# Reading a Nanobody Interface on YgiN

A single helical glutamate stands beside a largely greasy patch on this target, and a lysine on the binder reaches it. The target is YgiN, a bacterial quinol monooxygenase, and the binder is a nanobody. Every structure and every change in binding described here comes from computation, and none has been measured in a laboratory.

Target sequence: MIKVIAKSFPKEGKVENILELSKELVKETLKENGCIKYEMYQDIKDPNVLIMIEEWETIEDLNSHMASEHFKRIVPKIGEYREKDSEISVCKKLI

Starting binder sequence: QVQLQESGGGLVQPGGSLRLSCSASGSLSGLLSIGWYRQALGKQRELVANILFDGSIKYIDSVKGRFTISRDNAKNMVYLQMNSLKPEDTAVYFCNAWVLEKSRYGGYREYWGQGTQVTVSS

Computed backbone of the complex, before any changes:
Amino acid sequence: MIKVIAKSFPKEGKVENILELSKELVKETLKENGCIKYEMYQDIKDPNVLIMIEEWETIEDLNSHMASEHFKRIVPKIGEYREKDSEISVCKKLI
Amino acid sequence: QVQLQESGGGLVQPGGSLRLSCSASGSLSGLLSIGWYRQALGKQRELVANILFDGSIKYIDSVKGRFTISRDNAKNMVYLQMNSLKPEDTAVYFCNAWVLEKSRYGGYREYWGQGTQVTVSS
């Protein structure tokens, strides 16, 4: 099981733009084989911090996700609304 | 930026052996997986063997026991030792890596080598 924690930083006033694009990304991603969890969260203290929490059965399932039509179409559009580089952790469970 | 270069392909008789090498240049910090794919004429590219970021190794069933993937981290080299070769192993073999890099556009980068031909024929 692979955990992904992806923190992103919207441009000021652009959270809703990212959320609209993310709805389709989440819908299509949840149909993928090996997708266990794919959910977006907002930081309580800083509404300009969005966090995607992902769980994948295998790294190959994550690789397939990153190569998918919906990822390649939608993620660059989301990137236009980000202020700076995302912080992404790809993790193996230890406990 | 990562660049991948394969070598070691060639013509071999059935039952023979070849060792493919993949030289990686650039930073492999953030490596998620590195390994080998192959594409036979008229077929889709398929995974052959992969080394994952936790060191675990995966093979497709048709090569288990015959092929061995290994990595030399000091030299940034990945090898595919191919033994007991069969005509069905004839394909172009590609080195592939997925790397997590900083980006506001997702951060995942896929890299491919140019491929090396392996032909198993009498």

Residues are numbered sequentially along each chain as shown, not by an antibody scheme. The glutamate is the target's Glu60, held by the binder's Lys58 in a salt bridge. Around it lie the target's Ile59, Leu62, Met66, Ile88 and Val90, which the binder covers mainly with Leu52 and Phe53 from CDR2 and Trp98, Leu100 and Tyr108 from CDR3. Farther along, the binder's Arg104 and Tyr105 reach a more polar edge near the target's Glu80, Arg82 and Asp85.

Each step below changes the parent sequence, meaning the best design so far. Try to answer before reading on.

## L100W/G106V/Y108F

Imagine a version of this binder that differs from the parent sequence only by L100W/G106V/Y108F, all in CDR3. How would its affinity for the target compare?

Much lower, by prediction, so the parent stays. Leu100 packs on the target's Ile88, Tyr108 on Met66, Phe71 and Ile88, and Gly106 lies lightly against Val75, Arg82 and Ile88. With the mutations, the model settles on no reliable placement. Added bulk at 100 and 106 may crowd the loop, but the three changes can't be separated.

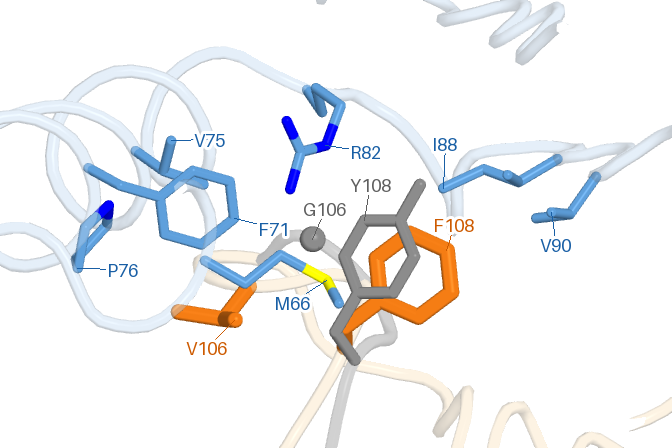
Close-up of Y108F and G106V, with the old side chains gray, the new ones orange and target residues such as Met66, Val75 and Ile88 blue. Throughout, dashed lines are the polar contacts of just the one model drawn; only those that persist from model to model count as bonds in the text.

## D54E

What happens to binding if we go with D54E in CDR2?

Nothing much: predicted binding is roughly unchanged, and the parent stays. Asp54 packs on the target's Lys92, and so does Glu54. Both side chains are acidic, which probably explains why a slightly longer one makes little difference beside a lysine.

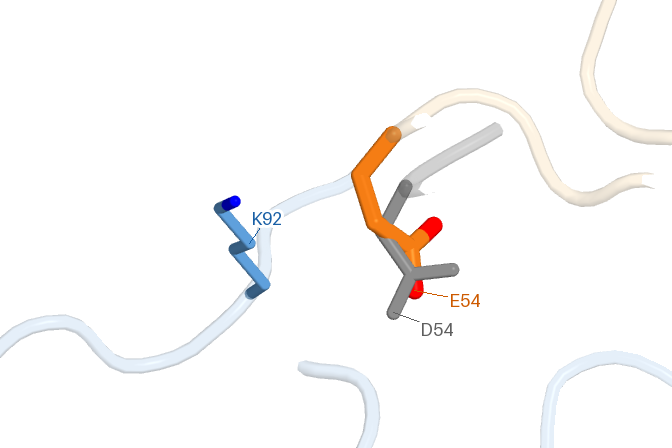
Close-up of D54E beside the target's Lys92.

## W98N/Y108F

Should I prioritize W98N/Y108F when choosing which binders to make?

No, deprioritize it; predicted binding falls, and the parent is kept. Trp98 packs on the target's Asn63, Met66 and Ala67, while Tyr108 covers Met66, Phe71 and Ile88. The mutant has no dependable modelled pose. Small, polar asparagine is likely a poor substitute for a large aromatic ring here, though the pair was changed together.

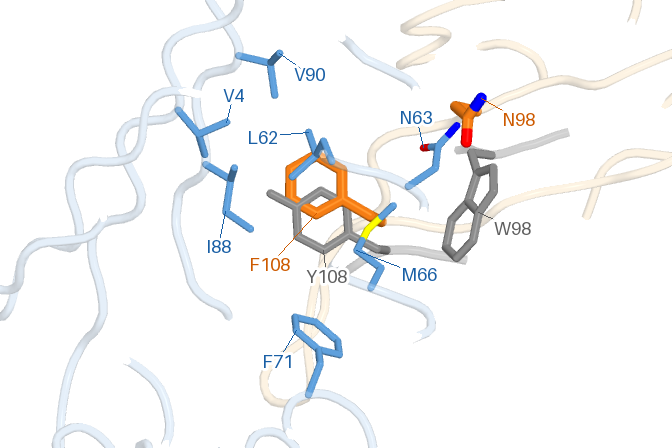
Close-up of Y108F and W98N near the target's Leu62, Asn63, Met66 and Ile88.

## L32I

Suppose the only difference from the parent is L32I, in CDR1. How would affinity compare?

Higher, by prediction, and Ile32 is carried forward. Leu32 packs on the target's Val90; Ile32 packs on Ile59 instead. Elsewhere, the binder's Leu47 now packs on Glu60 and Tyr105 hydrogen-bonds to Glu80. Since leucine and isoleucine are equally greasy and similar in size, the shape of the side chain is the likelier cause.

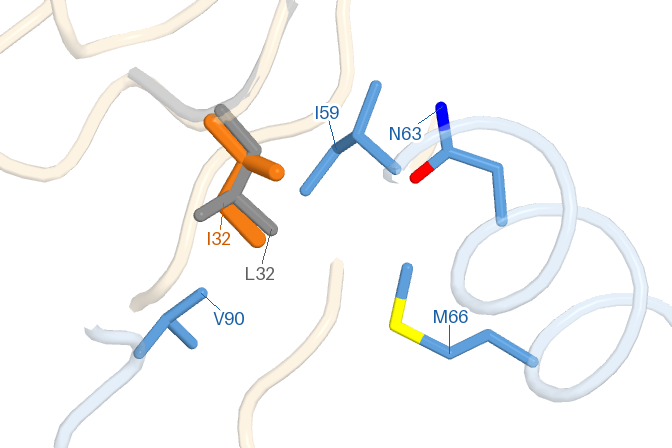
Close-up of L32I near the target's Ile59, Asn63, Met66 and Val90.

## I32L/W98F/Y108P

What happens to binding if we go with I32L/W98F/Y108P, which restores the original leucine in CDR1 and alters two CDR3 aromatics?

It gets much weaker in the prediction, so the parent stands. Ile32 packs on the target's Ile59, Trp98 on Asn63, Met66 and Ala67, and Tyr108 on Met66, Phe71 and Ile88. No trustworthy arrangement replaces these. Proline has no aromatic ring to offer at 108, a plausible part of the loss, but no single mutation can be blamed.

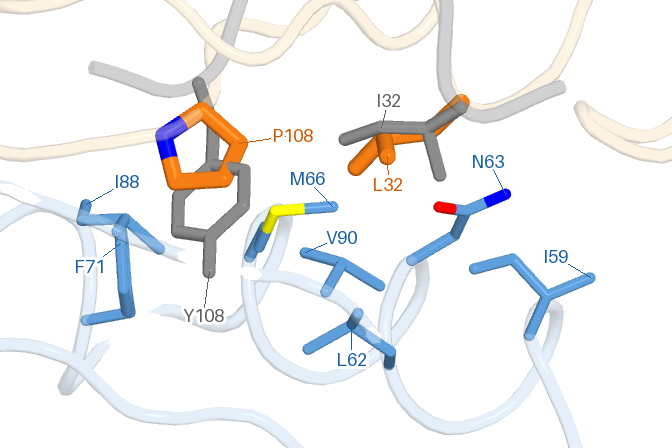
Close-up of I32L and Y108P near the target's Ile59, Met66, Phe71 and Ile88.

## S103T

Is S103T, in CDR3, worth prioritizing?

No; predicted binding falls, and the parent remains. Ser103 and the target's Ser86 share a hydrogen bond between their backbones, and Thr103 keeps it. The contacts therefore don't explain the decline.

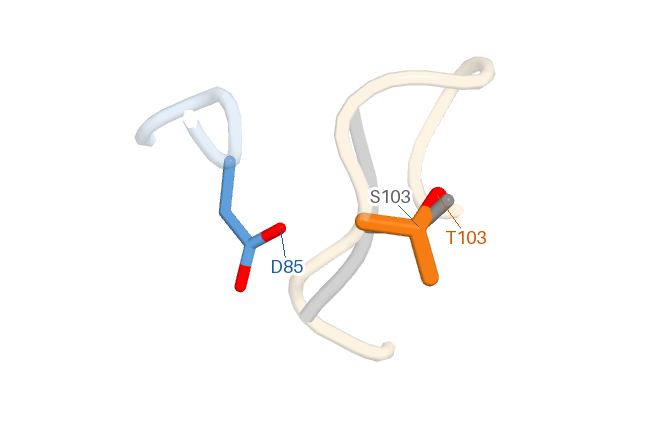
Close-up of S103T near the target's Asp85.

## S33K/G106F

Picture the parent sequence with S33K in CDR1 and G106F in CDR3. How does its affinity compare?

Far lower, the model predicts, and the parent is retained. Ser33 hydrogen-bonds to the target's Asn63, and Gly106 only grazes Val75, Arg82 and Ile88. The mutant's placement can't be trusted. Both new side chains are much larger than the old ones, so crowding is a reasonable suspicion, with the blame undivided.

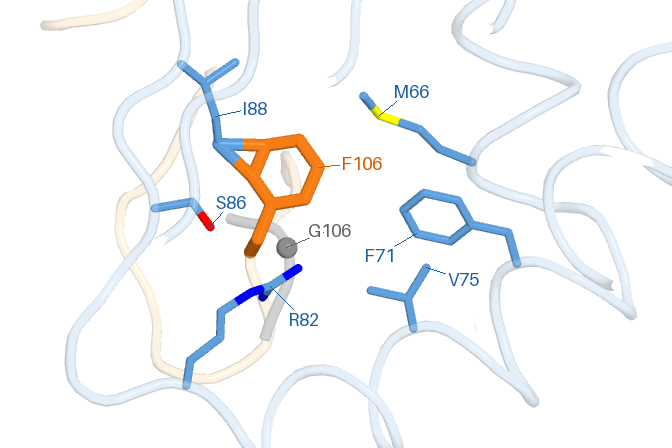
Close-up of G106F near the target's Met66, Val75, Arg82 and Ile88.

## Y108F

What does Y108F do to binding when made alone?

Very little: the prediction is roughly level, and the parent keeps its tyrosine. Tyr108 packs on the target's Met66, Phe71 and Ile88; Phe108 packs on Met66, Ile88 and Val90. The ring stays and the hydroxyl goes, which suggests that this spot depends little on the hydroxyl.

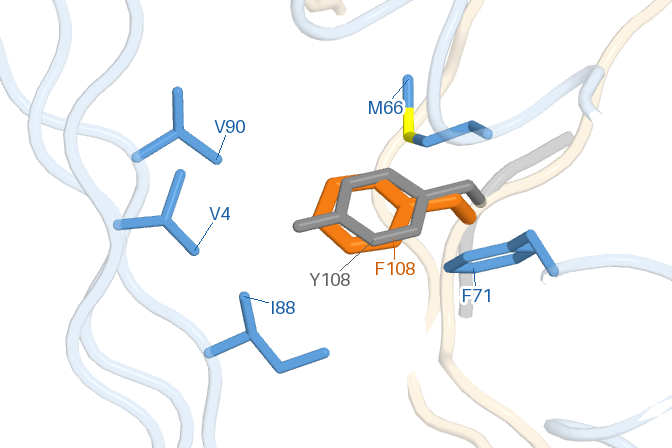
Close-up of Y108F near the target's Met66, Phe71, Ile88 and Val90.

## L52I/K102P

Should L52I/K102P, one change in CDR2 and one in CDR3, be prioritized?

Yes; predicted binding rises by a large margin, and both mutations are carried forward. Residue 52 packs on the target's Ile59 before and after. Lys102 packs on Asp85, whereas Pro102 makes only slight contact with Asp85 and Ser86. Other contacts disappear too: Lys58's packing on Glu60 (its salt bridge stays), Ser103's backbone bond to Ser86 and Tyr105's hydrogen bond to Glu80. The contacts don't account for the gain, nor show which mutation brings it.

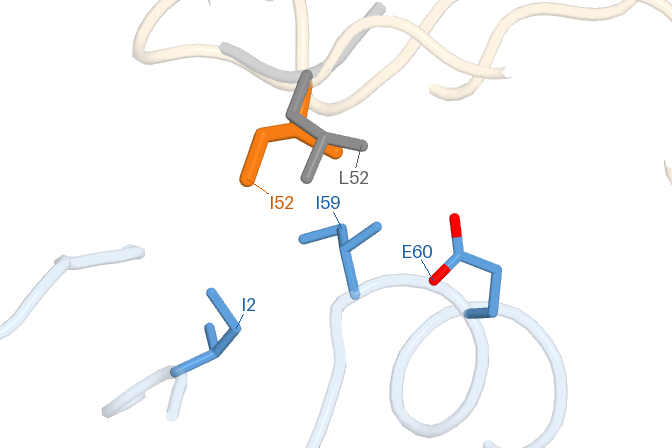
Close-up of L52I near the target's Ile2, Ile59 and Glu60.

## R104Y/Y108V

Take the parent sequence and add R104Y/Y108V in CDR3. Is affinity higher, lower or similar?

Much lower, by prediction, so the parent stays. Arg104's backbone hydrogen-bonds to the target's Arg82 and Asp85, and its side chain bonds to the backbone of Arg82 and packs on Arg82 and Lys84, despite sitting near the like-charged Lys11. Tyr108 packs on Met66, Phe71 and Ile88. The mutant has no reliable pose. Tyrosine lacks arginine's charge and valine lacks a ring, so either swap could contribute.

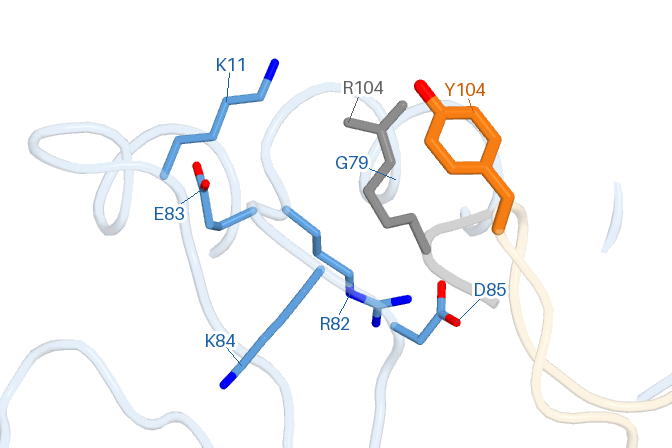
Close-up of R104Y, laid onto the earlier design's pose, near the target's Lys11, Arg82, Lys84 and Asp85.

## E110S

What happens to binding if we go with E110S, near the end of CDR3?

It gets weaker in the prediction, and Glu110 stays. Neither Glu110 nor Ser110 holds a steady contact with the target, so the interface offers no explanation.

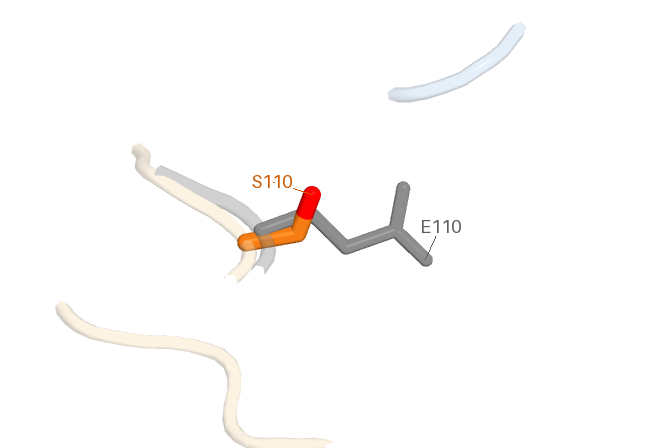
Close-up of E110S, with no target residue near enough to be drawn.

## F53L/K58R

Does F53L/K58R, in CDR2, deserve priority?

No; predicted binding drops sharply, and the parent is kept. Phe53 packs on the target's Ile2, Ile59, Val90, Cys91 and Lys92, but Leu53 reaches only Val90. Arg58 keeps the salt bridge to Glu60 and packs on it as well. Leucine's smaller, non-aromatic side chain probably costs contact, although the test doesn't isolate it.

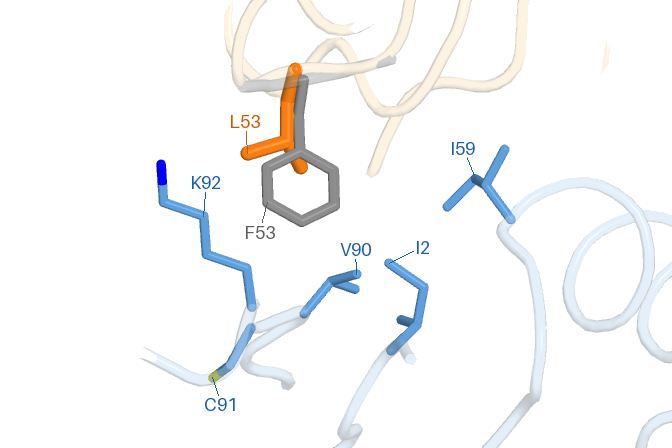
Close-up of F53L near the target's Ile2, Ile59, Val90 and Lys92.

## G107D

If G107D in CDR3 is the sole change to the parent, how does affinity compare?

Lower, the model predicts, so Gly107 remains. Gly107 lies lightly against the target's Ile88, and Asp107 packs on it more fully. More contact is no help here, perhaps because a charged side chain is poorly matched to a greasy isoleucine.

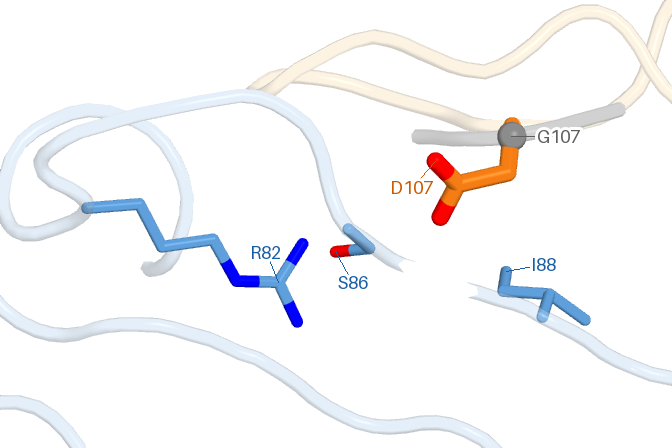
Close-up of G107D near the target's Arg82, Ser86 and Ile88.

## W98F/Y108F/E110S

What becomes of binding with W98F/Y108F/E110S, all in CDR3?

It improves, by prediction, and all three mutations are carried forward. Trp98 packs on the target's Asn63, Met66 and Ala67; Phe98 packs on Ile59, Leu62 and Asn63. Phe108 now covers Val4, Leu62, Met66, Ile88 and Val90, where Tyr108 packs on Met66, Phe71 and Ile88. Ser110 gains a hydrogen bond to Asn63, as does the binder's Asn96, while Ser33 loses its own. Leu100 adds Val90, Ser103 regains its backbone bond to Ser86, and Phe53 gives up Ile2 and Val90. Two greasy rings on a greasy surface make a sensible match, but the credit belongs to the set: in earlier parents, Y108F alone was neutral and E110S alone was unfavorable.

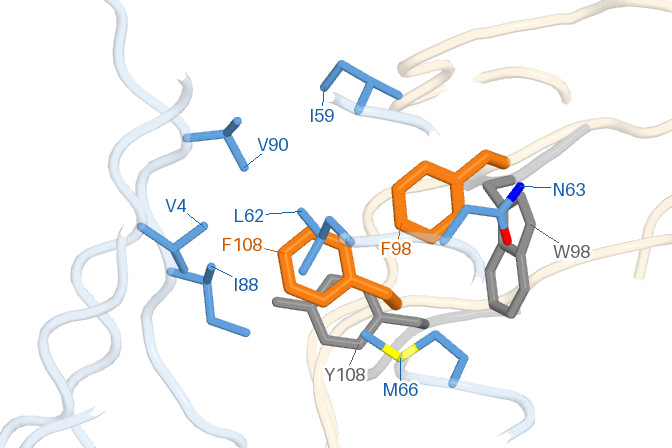
Close-up of Y108F and W98F near the target's Ile59, Leu62, Met66 and Val90.

## P102K/S103G/S110E

Would P102K/S103G/S110E, again in CDR3, be a mutation set to prioritize?

No; predicted binding falls steeply, and the parent stays. Lys102, like Pro102, barely meets the target's Asp85. Gly103 swaps the backbone bond to Ser86 for one to Asp85. Glu110 loses Ser110's hydrogen bond to Asn63, Asn96 loses its bond there too, and Phe98 leaves Ile59 and Leu62. Ser33's regained bond to Asn63 and new CDR2 contacts with Ile2 and Lys92 don't compensate. A charge at 110 may suit this area poorly, but the changes remain entangled.

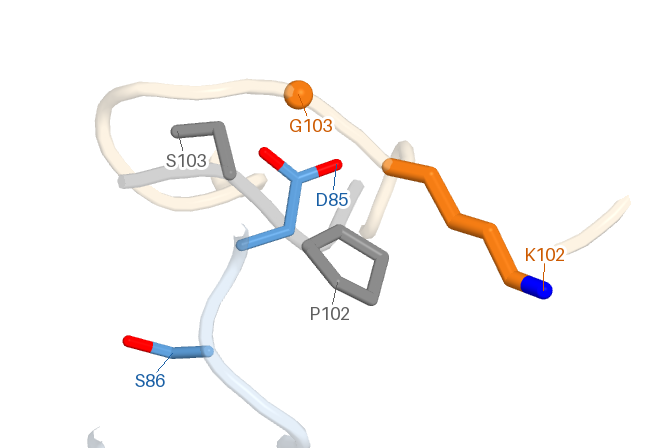
Close-up of S103G and P102K near the target's Asp85 and Ser86.

## K58A/Y105R/F108W

Consider the parent sequence with K58A/Y105R/F108W. How would its affinity compare?

Far lower, by prediction, and the parent holds. Ala58 loses the salt bridge to the target's Glu60. Arg105 forms one with Glu80, but gives up Tyr105's packing on Pro76 and Gly79. Trp108 stays among Leu62, Met66, Ile88 and Val90, trading Val4 for Phe71. Alanine has no charge to offer Glu60, a likely cost, though not a proven sole cause.

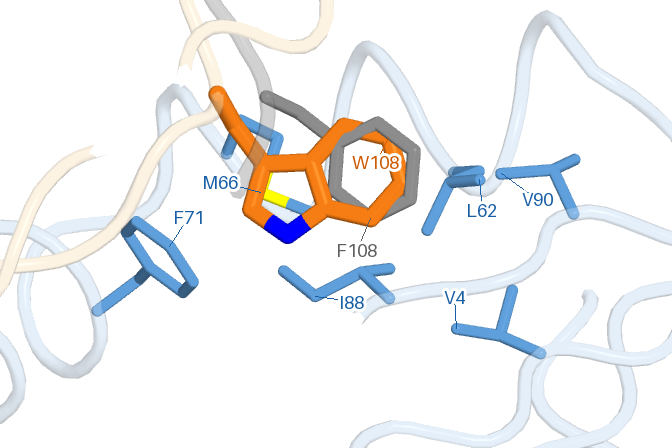
Close-up of F108W near the target's Val4, Met66, Phe71 and Ile88.

## L100Y/Y105S

What happens to binding if we go with L100Y/Y105S in CDR3?

It weakens in the prediction, and the parent remains. Tyr100 hydrogen-bonds to the backbones of the target's Ser86 and Ile88 and packs on Ile88, but loses Val90. Ser105 only skims the area where Tyr105 packs on Pro76, Gly79 and Glu80 and hydrogen-bonds to Glu80. A new salt bridge from Asp54 to Lys92 doesn't rescue the design. Serine is probably too small to replace tyrosine, though L100Y may also matter.

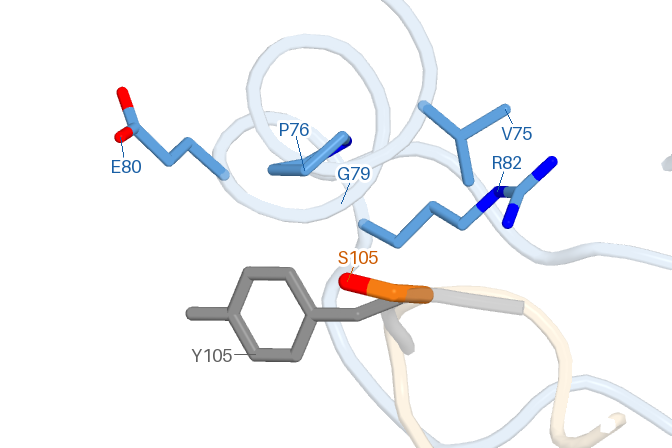
Close-up of Y105S near the target's Pro76, Gly79, Glu80 and Arg82.

## I32F/L100F

Should I32F/L100F, spanning CDR1 and CDR3, be prioritized?

No, deprioritize it; predicted binding is far weaker, and the parent stays. Phe32 keeps the target's Ile59 and adds Val90, while Phe100 keeps Ile88 but loses Val90. Most packing survives, so the contacts explain little. The larger rings may fit less comfortably, but which one matters is unknown.

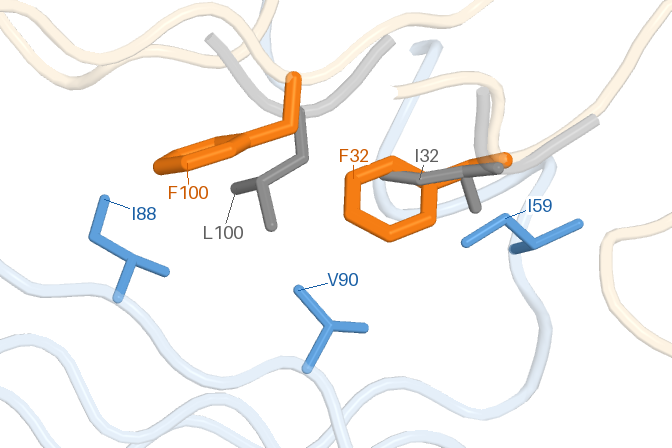
Close-up of I32F and L100F near the target's Ile59, Ile88 and Val90.

## What this target wants from a binder

The best design combines L32I, L52I, W98F, K102P, Y108F and E110S, and is predicted to bind far better than the starting binder.

Final binder sequence: QVQLQESGGGLVQPGGSLRLSCSASGSLSGLISIGWYRQALGKQRELVANIIFDGSIKYIDSVKGRFTISRDNAKNMVYLQMNSLKPEDTAVYFCNAFVLEPSRYGGFRSYWGQGTQVTVSS

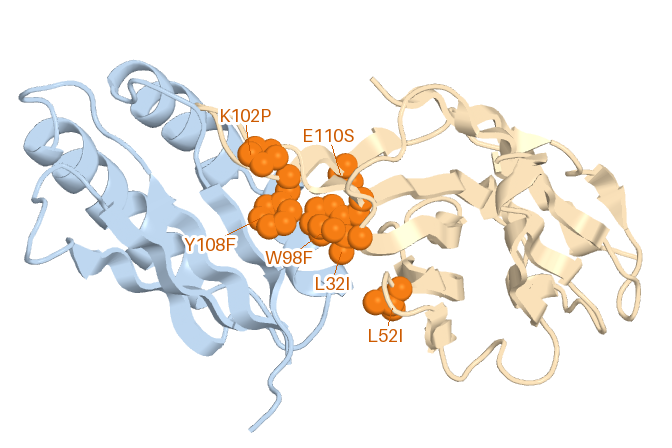
The whole final complex, with the target pale blue, the binder pale orange and the side chains that differ from the start shown as orange spheres.

The predictions favor greasy side chains over the target's Ile59, Leu62, Met66, Ile88 and Val90. At 32, isoleucine is favored over leucine; at 52 it does well, though tested only alongside K102P. Aromatic rings suit 53, 98 and 108, with phenylalanine working at all three in the best design. Leucine is the safest choice at 100, since every replacement came in a losing combination.

Around that patch, polar groups need specific partners. A positive charge at 58 suits Glu60, but arginine's salt bridge did not save its combination. Asn96 and Ser110 both reach Asn63 in the best design, although serine at 110 was favorable only alongside the new aromatics. Keeping Arg104 and Tyr105 preserves contacts along the polar edge, and Ser103 is best left alone.

The predictions advise against an acid at 107 and, less certainly, bulk at 106. They also warn against counting contacts: some losing designs gained them, and the largest single gain came as several disappeared.